# Substitutions in a nanobody directed at a RelE/ParE family toxin

A tryptophan on a strand, next to helices bearing both hydrophobic and acidic side chains, was the landmark of this binding site. The target was a RelE/ParE family toxin from a type II toxin-antitoxin system of an unclassified Parabacteroides, and the binder was a nanobody of 114 residues.

Target sequence: MEERRIIWLPRAIEDVEEHCAFLAEVNEKRAEELFNLFFSVTDILISHPYIGAKESFLLDFSACYRYLVVWNNYKIIYEVTKEVIFIHTVWDCRKNPLEITVL

Starting nanobody sequence: QVQLVESGGGLVQVGGSLRLSCVVSGSNAYSPYMGWYRQAPGKRREMVADIVSPSDINYAGSVKGRFTISRDNAKKTSYLQMNNVKPEDTGVYYCRLGLRTPYWGQGTQVTVSS

Folding the sequences together gives this model.
């Protein structure tokens, strides 16, 4: 009742699809593991919404963005509000961090 | 190759119930998004229900309270439970997987008769 809802924004959904599709071309079992990890890791945010580190590379100073890391390769960028935790994007850490964007 | 196969369509009496299933096979597509859409004769395909993420489930206003979408990730299956069906629910029902590169089923006919 007092728990926040987790809402995945369209960009984050598309990112999950992209990352898992890429991995599935070479290893379907690992793609399935990655897919499940994105959800099990973000479910922790219901109980510990501020567990992620603050994201310093975002250009929008009006919102507080945090991140979780999966497999040392993926940043799950999220925002905590009063009632909702928004999952904004799942960024591949091997890319330039100045290119991280949010909607 | 990813295939989505709908089943469970058919003839149903007004006020009756029907359960549609959509099985994803061929298994290289992973998405939080699963949806059910329908198309009545002479109309555009419309969203009926979707699961955008595990805690974000949406319904068209015309089916809210009567239809329930669910998914079983272990079986790679989406379900649409249709209760208290009405004549306007008649149409071809399509399941959808994914947002960026959507996959669609072939459709299953639902016909509501009095």
């Amino acid at each position: 009742m007092e728990e926040r809802r987790i809402i995945w924004l369209p960009r984050a959904i598309e990112d999950v699809e992209e990352h898992c599709a890429f991995l599935a071309e070479v290893n379907e079992k690992r793609a399935e593991e990655l897919f499940n990890l994105f959800f099990s890791v973000t479910d922790i945010l219901i109980s510990h919404p501020y567990i992620g580190a603050k994201e310093s590379f975002l250009l929008d100073f009006s919102a507080c963005y945090r991140y979780l890391v999966v497999w040392n390769n993926y940043k799950i960028i999220y925002e905590v509000t009063k009632e909702v935790i928004f999952i904004h994007t799942v960024w591949d850490c091997r890319k330039n961090p100045l290119e991280i964007t949010v909607l | 190759q990813v295939q989505l196969v709908e089943s469970g369509g058919g003839l149903v009496q007004v006020g009756g119930s029907l359960r549609l299933s959509c099985v994803v096979s061929g298994s290289n597509a992973y998405s939080p998004y699963m949806g059910w859409y329908r198309q009545a004769p002479g109309k555009r395909r419309e969203m009926v229900a979707d699961i955008v993420s595990p805690s974000d489930i949406n319904y068209a206003g015309s089916v809210k309270g009567r239809f329930t979408i669910s998914r079983d990730n272990a079986k790679k299956t989406s379900y649409l439970q249709m209760n208290n069906v009405k004549p306007e629910d008649t149409g071809v029902y399509y399941c959808r997987l994914g947002l960026r590169t959507p996959y669609w089923g072939q459709g299953t006919q639902v016909t509501v008769s009095s």

All structures and outcomes described here were computed, and none was measured by experiment. Each variant was made from the working design, meaning the best design up to that point, and was compared with it. Substitutions always refer to the nanobody.

## S55V

S55, in CDR2, hydrogen-bonded to the backbone of target I6. The S55V variant was predicted to bind the target worse, and the starting sequence remained the working design. Valine only grazed I6, so it probably gave up the hydroxyl's bond without gaining useful packing in exchange.

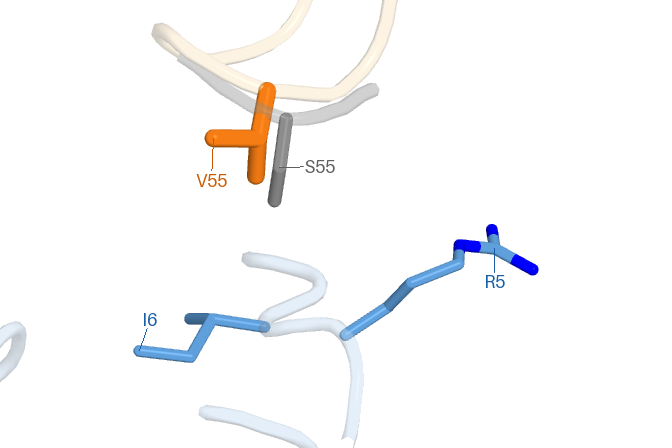
S55V beside target R5 and I6, with the old side chain in gray, the new one in orange and the target's residues in blue. Throughout, dashed lines are the polar contacts of just the one model drawn; a bond that most other predictions lack is treated as absent in the text.

## N28G + S31Y

In CDR1, N28 lightly brushed target A21, A24 and E28, while S31 lay against target E17 and hydrogen-bonded to it. In the model, this variant looked like neither a better nor a worse binder than the working design, and it was not kept. Tyrosine still rested on E17 without the hydrogen bond, and the glycine backbone bonded to target E28. Gain and loss may have balanced.

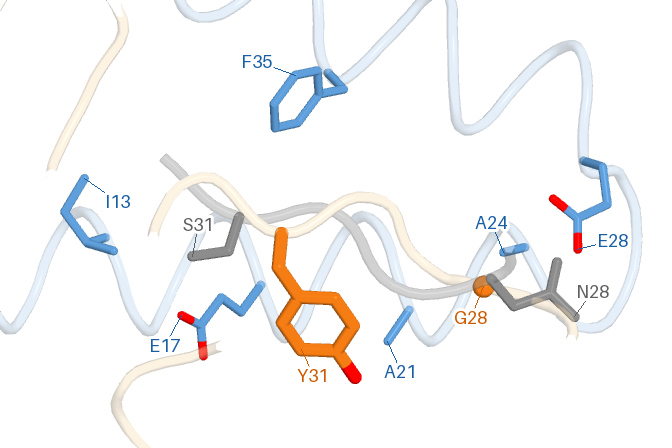
N28G + S31Y with target E17, A21, A24 and E28.

## Y30F + P32L

Y30 of CDR1 sat against target C20, A31, E32 and F35, and nearby P32 against target I13, V16 and F39. The pair gave a tighter predicted binder and became the working design. Phenylalanine kept the tyrosine's partners, leucine met target W8, I13, F35 and F39, and framework N73 gained contact with F39. The larger leucine plausibly filled this aromatic patch better, although neither substitution was tested alone.

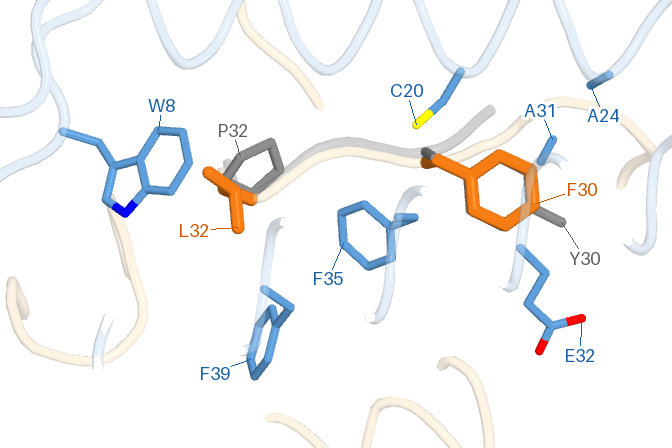
Y30F + P32L among target W8, C20, A31, E32, F35 and F39.

## S55L + T101R

S55 still bonded to the backbone of target I6, and T101, in CDR3, just reached target E17. The variant was predicted to bind better, and both substitutions were carried forward. Leucine settled against target T42, while arginine stayed as peripheral as threonine had been. Leucine reaches farther than valine, so its packing may have repaid the lost hydrogen bond, but the arginine's charge could also have helped near an acidic surface.

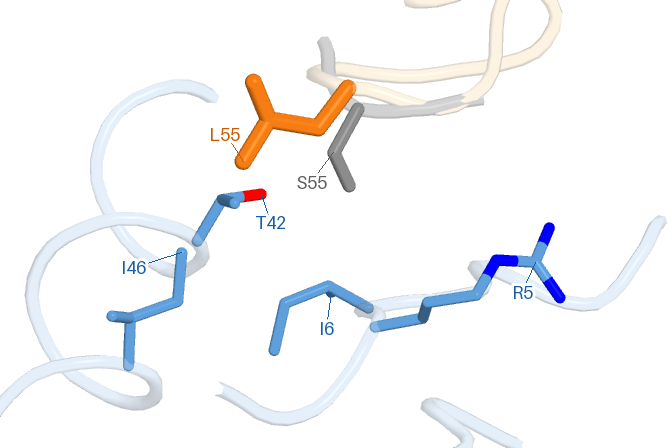
S55L with target R5, I6, T42 and I46.

## N28P

N28 made only glancing contact with target A24 and E28. The modelled N28P variant looked like a much worse binder than the working design and was dropped. Proline pressed against target E28 and E32, but binder L32 lost target F35, and binder P54 lost target F39 and T42. The rigid ring may have reshaped CDR1 at the expense of hydrophobic packing elsewhere.

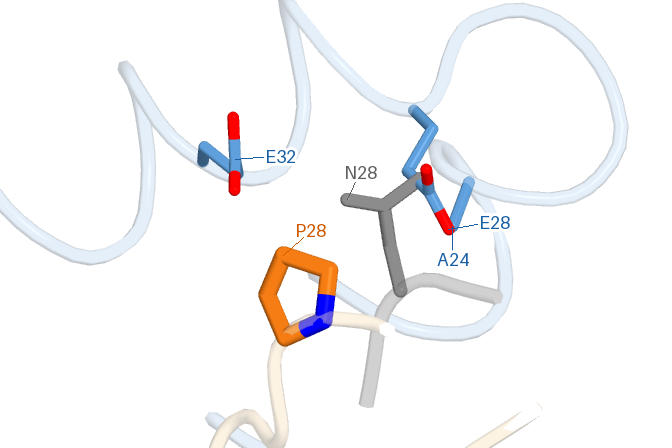
N28P near target A24, E28 and E32.

## S31N + S53F

S31 hydrogen-bonded to target E17, and S53, in CDR2, rested on target W8. The result was a far looser predicted binder, which was set aside. Asparagine touched E17 without bonding to it. Phenylalanine made a backbone hydrogen bond to W8 and covered target F39 and T42, while binder P54 and R71 lost F39 and binder L55 lost T42. The ring seemed to displace its neighbours, though the change at position 31 may have shared the cost.

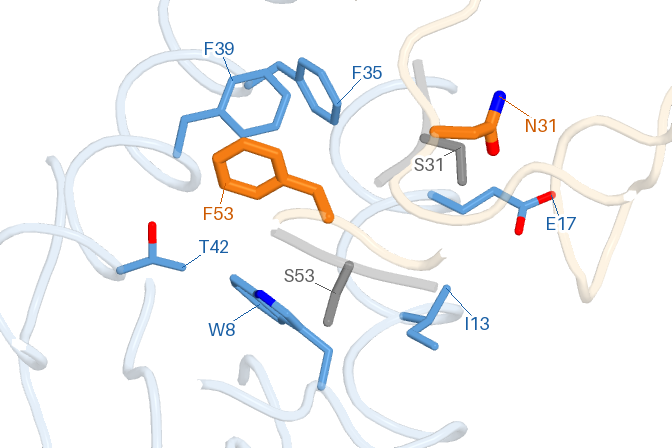
S31N + S53F with target W8, E17, F39 and T42.

## S31Q

S31, the hydrogen-bonding partner of target E17, was next changed alone. The S31Q variant was predicted to bind far worse and was not kept. It yielded no reliable bound structure, so contacts could not explain the result. Neither size nor a lost bond was a sufficient explanation, since tyrosine had been tolerated here alongside N28G.

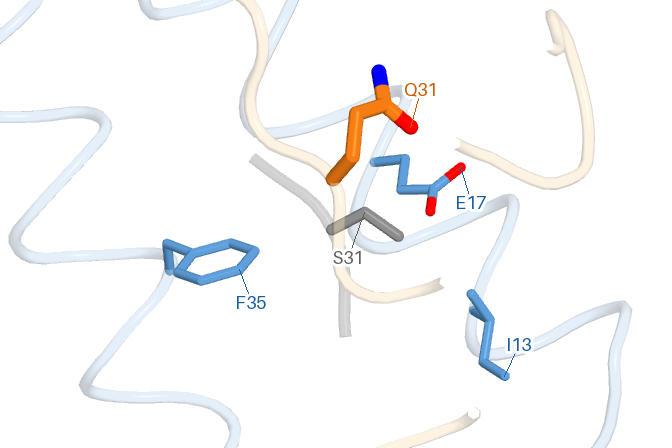
S31Q with target I13, E17 and F35.

## F30H + L32D

F30 lay against target C20, A31, E32 and F35, and L32 against target W8, I13, V16, F35 and F39. By computation this variant looked like a much worse binder, and the working design stood. The nanobody could not be placed with confidence. Burying a charged aspartate among hydrophobic residues would probably be costly, and the more polar histidine may have added to the penalty.

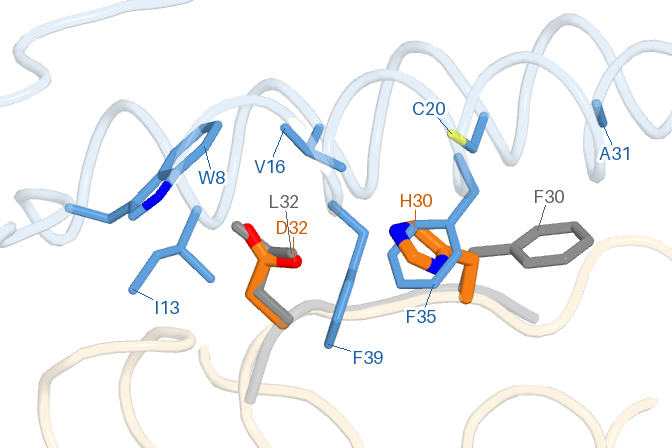
F30H + L32D laid onto the earlier design's pose, with target W8, I13, V16, C20, F35 and F39.

## F30Y + L32P

This pair restored the starting residues in place of F30 and L32, which both touched target F35 and its neighbours. It gave a far looser predicted binder and was discarded. Tyrosine kept the same partners, but proline fell short of target W8. Binder P54 and L55 also lost target T42, and binder R71 lost target F39, suggesting that these CDR1 residues influenced how the rest of the nanobody sat.

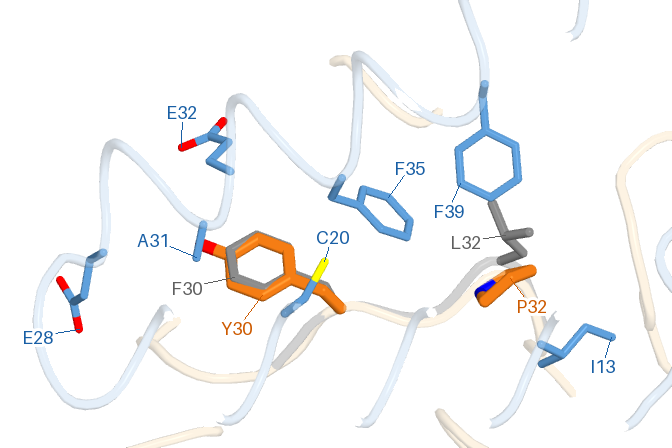
F30Y + L32P with target I13, C20, A31, E32, F35 and F39.

## L32P + L99V

L32 occupied the hydrophobic patch beside target W8. L99, in CDR3, touched target P10 and I13 and bonded through its backbone to target E17. The variant was predicted to bind much worse and was not adopted. Proline lacked leucine's contacts with target W8 and F39, and valine kept I13 and the backbone bond but lost P10. New contacts elsewhere, including a salt bridge from binder K76 to target E28, apparently could not make up for two smaller side chains.

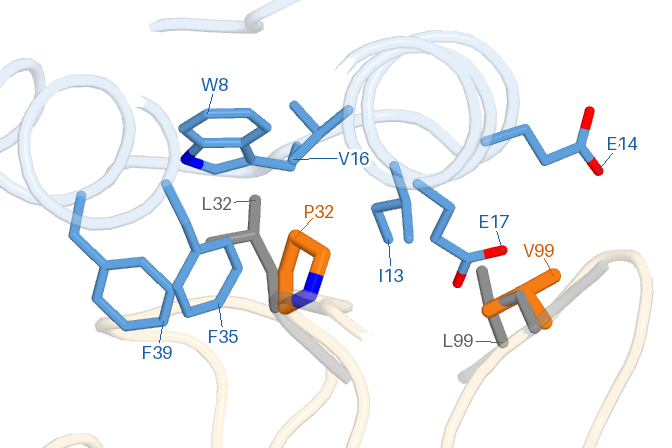
L32P + L99V with target W8, I13, V16, E17, F35 and F39.

## L32I + D56I

L32 contacted target W8, I13, V16, F35 and F39, whereas D56, in CDR2, only skimmed target R5, I6 and I7. The modelled variant looked like a far worse binder and was left behind. No dependable pose emerged. Isoleucine branches closer to the backbone than leucine and may have fitted the patch poorly, but the loss of the aspartate could equally have mattered.

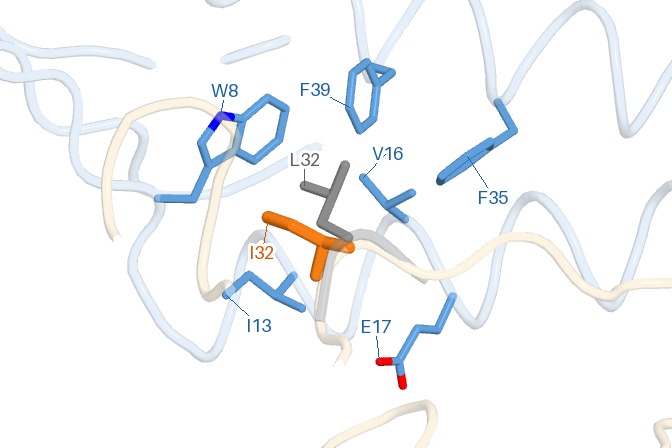
L32I laid onto the earlier design's pose, with target W8, I13, V16, F35 and F39.

## G98K + L99I

G98 of CDR3 scarcely met target E17, while L99 bonded to it through the backbone and lay on target P10 and I13. The pair produced a much looser predicted binder and was rejected. Both new residues only grazed E17. Binder S31 also lost its hold on E17, and binder R100 came away from target E14. Added bulk at 98 or altered branching at 99 may have shifted CDR3 off this helix.

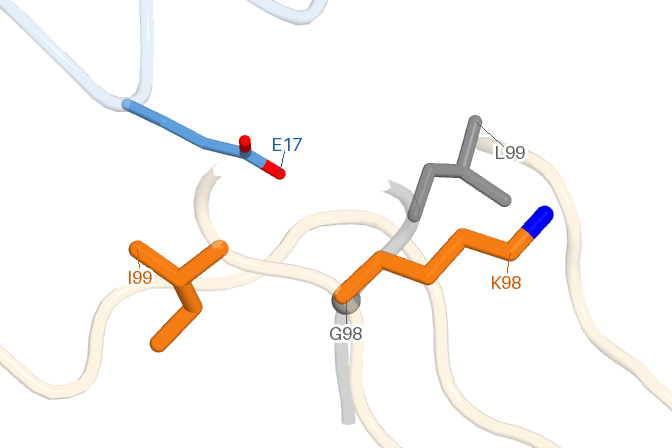
G98K + L99I near target E17, with the old binder laid onto the new pose.

## P54I

P54, in CDR2, rested against target F39 and T42. The P54I variant was predicted to bind better and became the working design. Isoleucine itself packed only against F39, and the gains lay with its neighbours: binder V52 met target W8 and I13, and binder S53 hydrogen-bonded to the backbone of F39. In exchange, S53 left W8 and binder L32 left I13. Removing the proline probably let the loop settle into a more favorable shape.

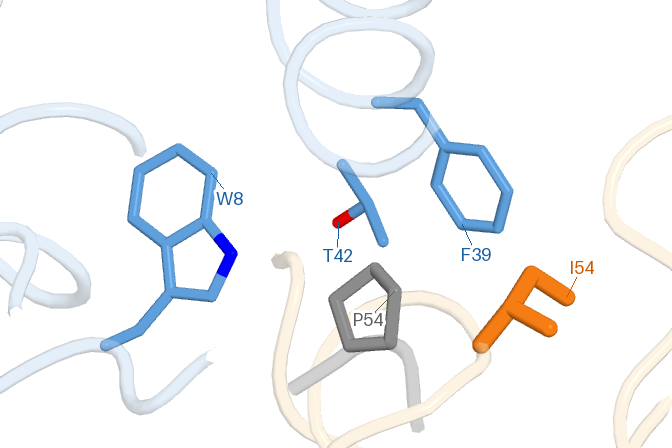
P54I with target W8, F39 and T42.

## L99D + R100A

L99 lay on target P10 and I13, R100 lay on target E14, and both made backbone hydrogen bonds to target E17. In the prediction this variant looked like a much worse binder, and it was not kept. Its placement was too uncertain to read contacts from. Likely liabilities were the loss of leucine's packing and a more negative loop facing the target's glutamates.

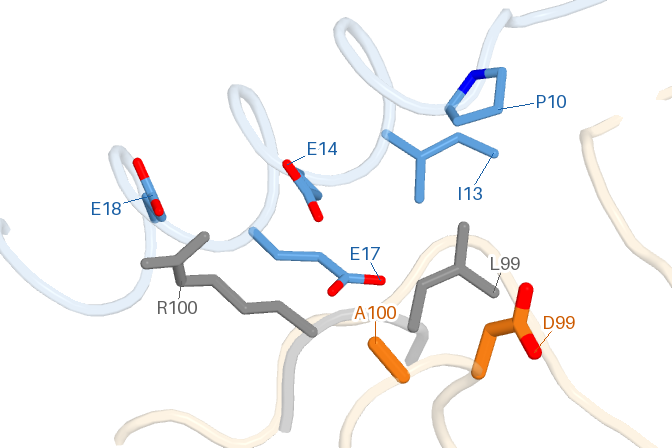
L99D + R100A with target P10, I13, E14, E17 and E18.

## Y33L + D56M

Y33 of CDR1 only brushed target I13, while D56 by now hydrogen-bonded to the backbone of target W8. The resulting binder was computed to be far looser, so the working design was unchanged. There was no trustworthy structure of the complex. Methionine would be unlikely to replace the aspartate's bond, and the tyrosine may have supported the nanobody's own loops, but the two effects could not be separated.

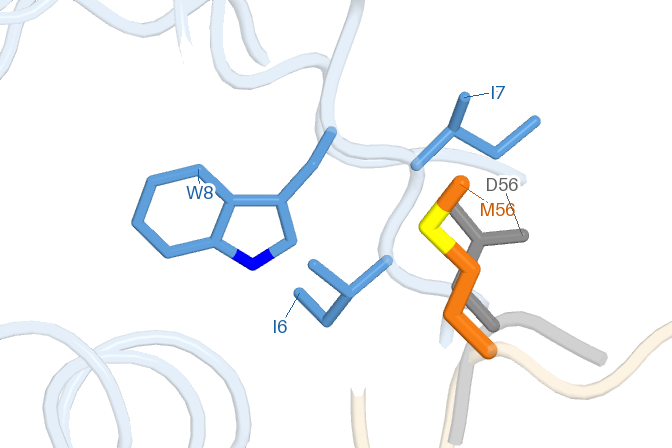
D56M beside target I6, I7 and W8.

## L99F

L99 touched target P10 and I13, with its backbone bonded to target E17. The L99F variant was predicted to bind about as well, and leucine was retained. Phenylalanine preserved those contacts and reached target E14, while binder D56 picked up target I7. The position seemed to have room for a larger hydrophobic group without rewarding it.

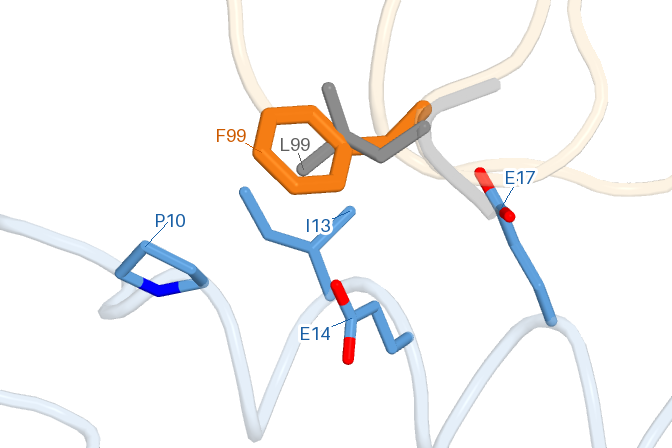
L99F with target P10, I13, E14 and E17.

## S31N + L32W

S31 bonded to target E17, and L32 sat among target W8, V16, F35 and F39. The modelled variant looked like a far worse binder and was dropped. No convincing bound arrangement was found. Tryptophan may have been too large for the space that leucine filled, although S31N had also been part of an earlier unfavorable pair.

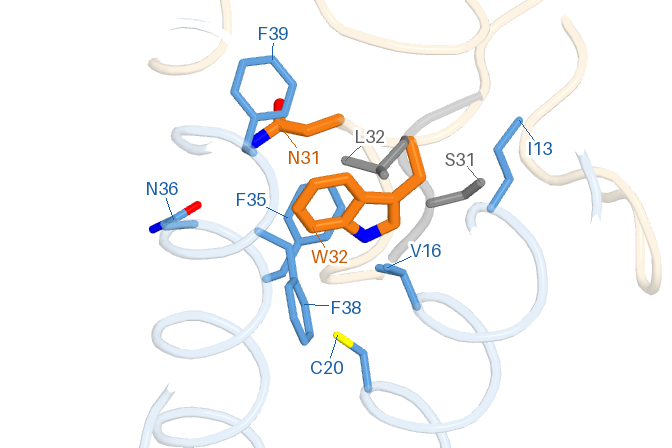
S31N + L32W laid onto the earlier design's pose, with target I13, V16, F35, F38 and F39.

## L32V + R100K

L32 filled the patch around target F35 and F39, while R100 lay along target E14 and bonded through its backbone to target E17. Together the substitutions gave a much looser predicted binder, and neither was kept. The pose was again uncertain. Lysine preserved the charge, so valine's shorter reach was a plausible cause, but a need for arginine's shape could not be excluded.

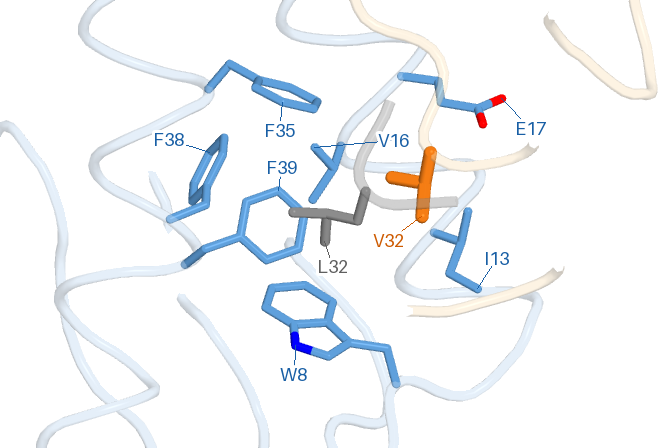
L32V among target W8, I13, V16, F35 and F39.

## V52M

V52, in CDR2, contacted target W8 and I13. The V52M variant was predicted to bind far worse, and valine stayed. Methionine kept only I13, and binder L32 traded target V16 for I13. The hydrogen bonds from binder S53 and D56 to the backbone of target F39 and W8 both disappeared, suggesting that the longer side chain pushed CDR2 out of position.

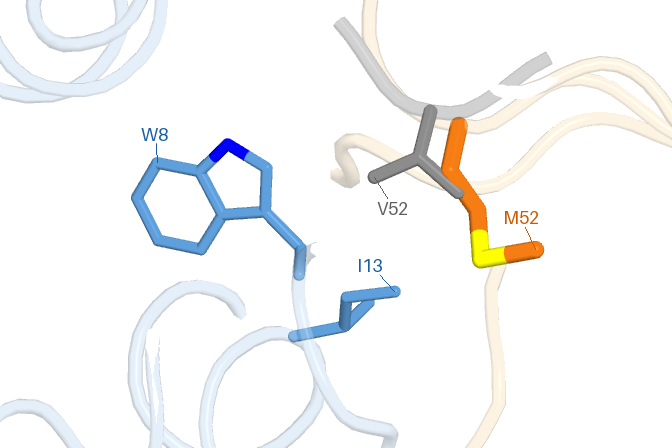
V52M with target W8 and I13.

## The final design

The best design overall carried Y30F + P32L + P54I + S55L + T101R. It was predicted to bind far better than the starting nanobody, and its interface was modelled with confidence.

Final nanobody sequence: QVQLVESGGGLVQVGGSLRLSCVVSGSNAFSLYMGWYRQAPGKRREMVADIVSILDINYAGSVKGRFTISRDNAKKTSYLQMNNVKPEDTGVYYCRLGLRRPYWGQGTQVTVSS

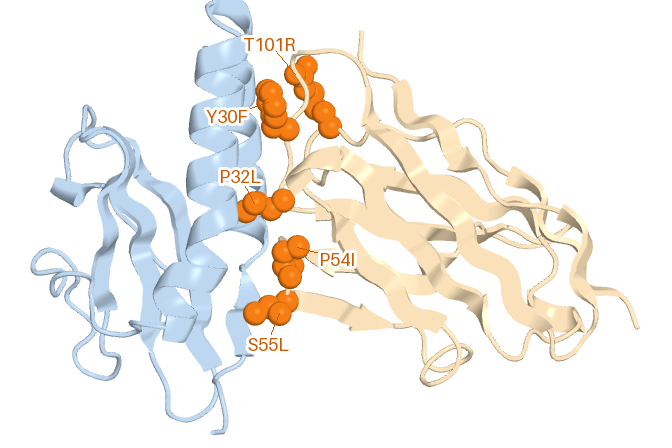
The whole final complex, with the target in pale blue, the binder in pale orange and the side chains that differ from the start as orange spheres.

## What this target wanted from a binder

The predictions favored closely fitted hydrophobic side chains over the target's W8, I13, V16, F35 and F39. In CDR1 this meant phenylalanine at 30, against target C20 and F35, together with leucine at 32. In CDR2 it meant a compact valine at 52 against target W8 and I13, isoleucine in place of proline at 54 against target F39, and leucine at 55 against target T42, the last introduced together with R101. In CDR3, either leucine or phenylalanine at 99 covered target P10 and I13.

Polar contacts bordered this core in the favored model. Target E17 bonded to binder S31 and to the backbone at 99 and 100, with binder R100 lying along target E14. Binder S53 and D56 bonded to the target's backbone, while framework N73 bonded to target N36 and framework K76 formed a salt bridge with target E32.

Among single substitutions, the predictions disfavored proline at 28, glutamine at 31, methionine at 52 and valine at 55. Paired changes argued less directly against acidic residues at 32 or 99, valine or isoleucine at 99, and a bulky ring at 53. Every variant that replaced L32 was predicted to bind far worse, and although each carried a second substitution, the pattern favored leaving that leucine in place.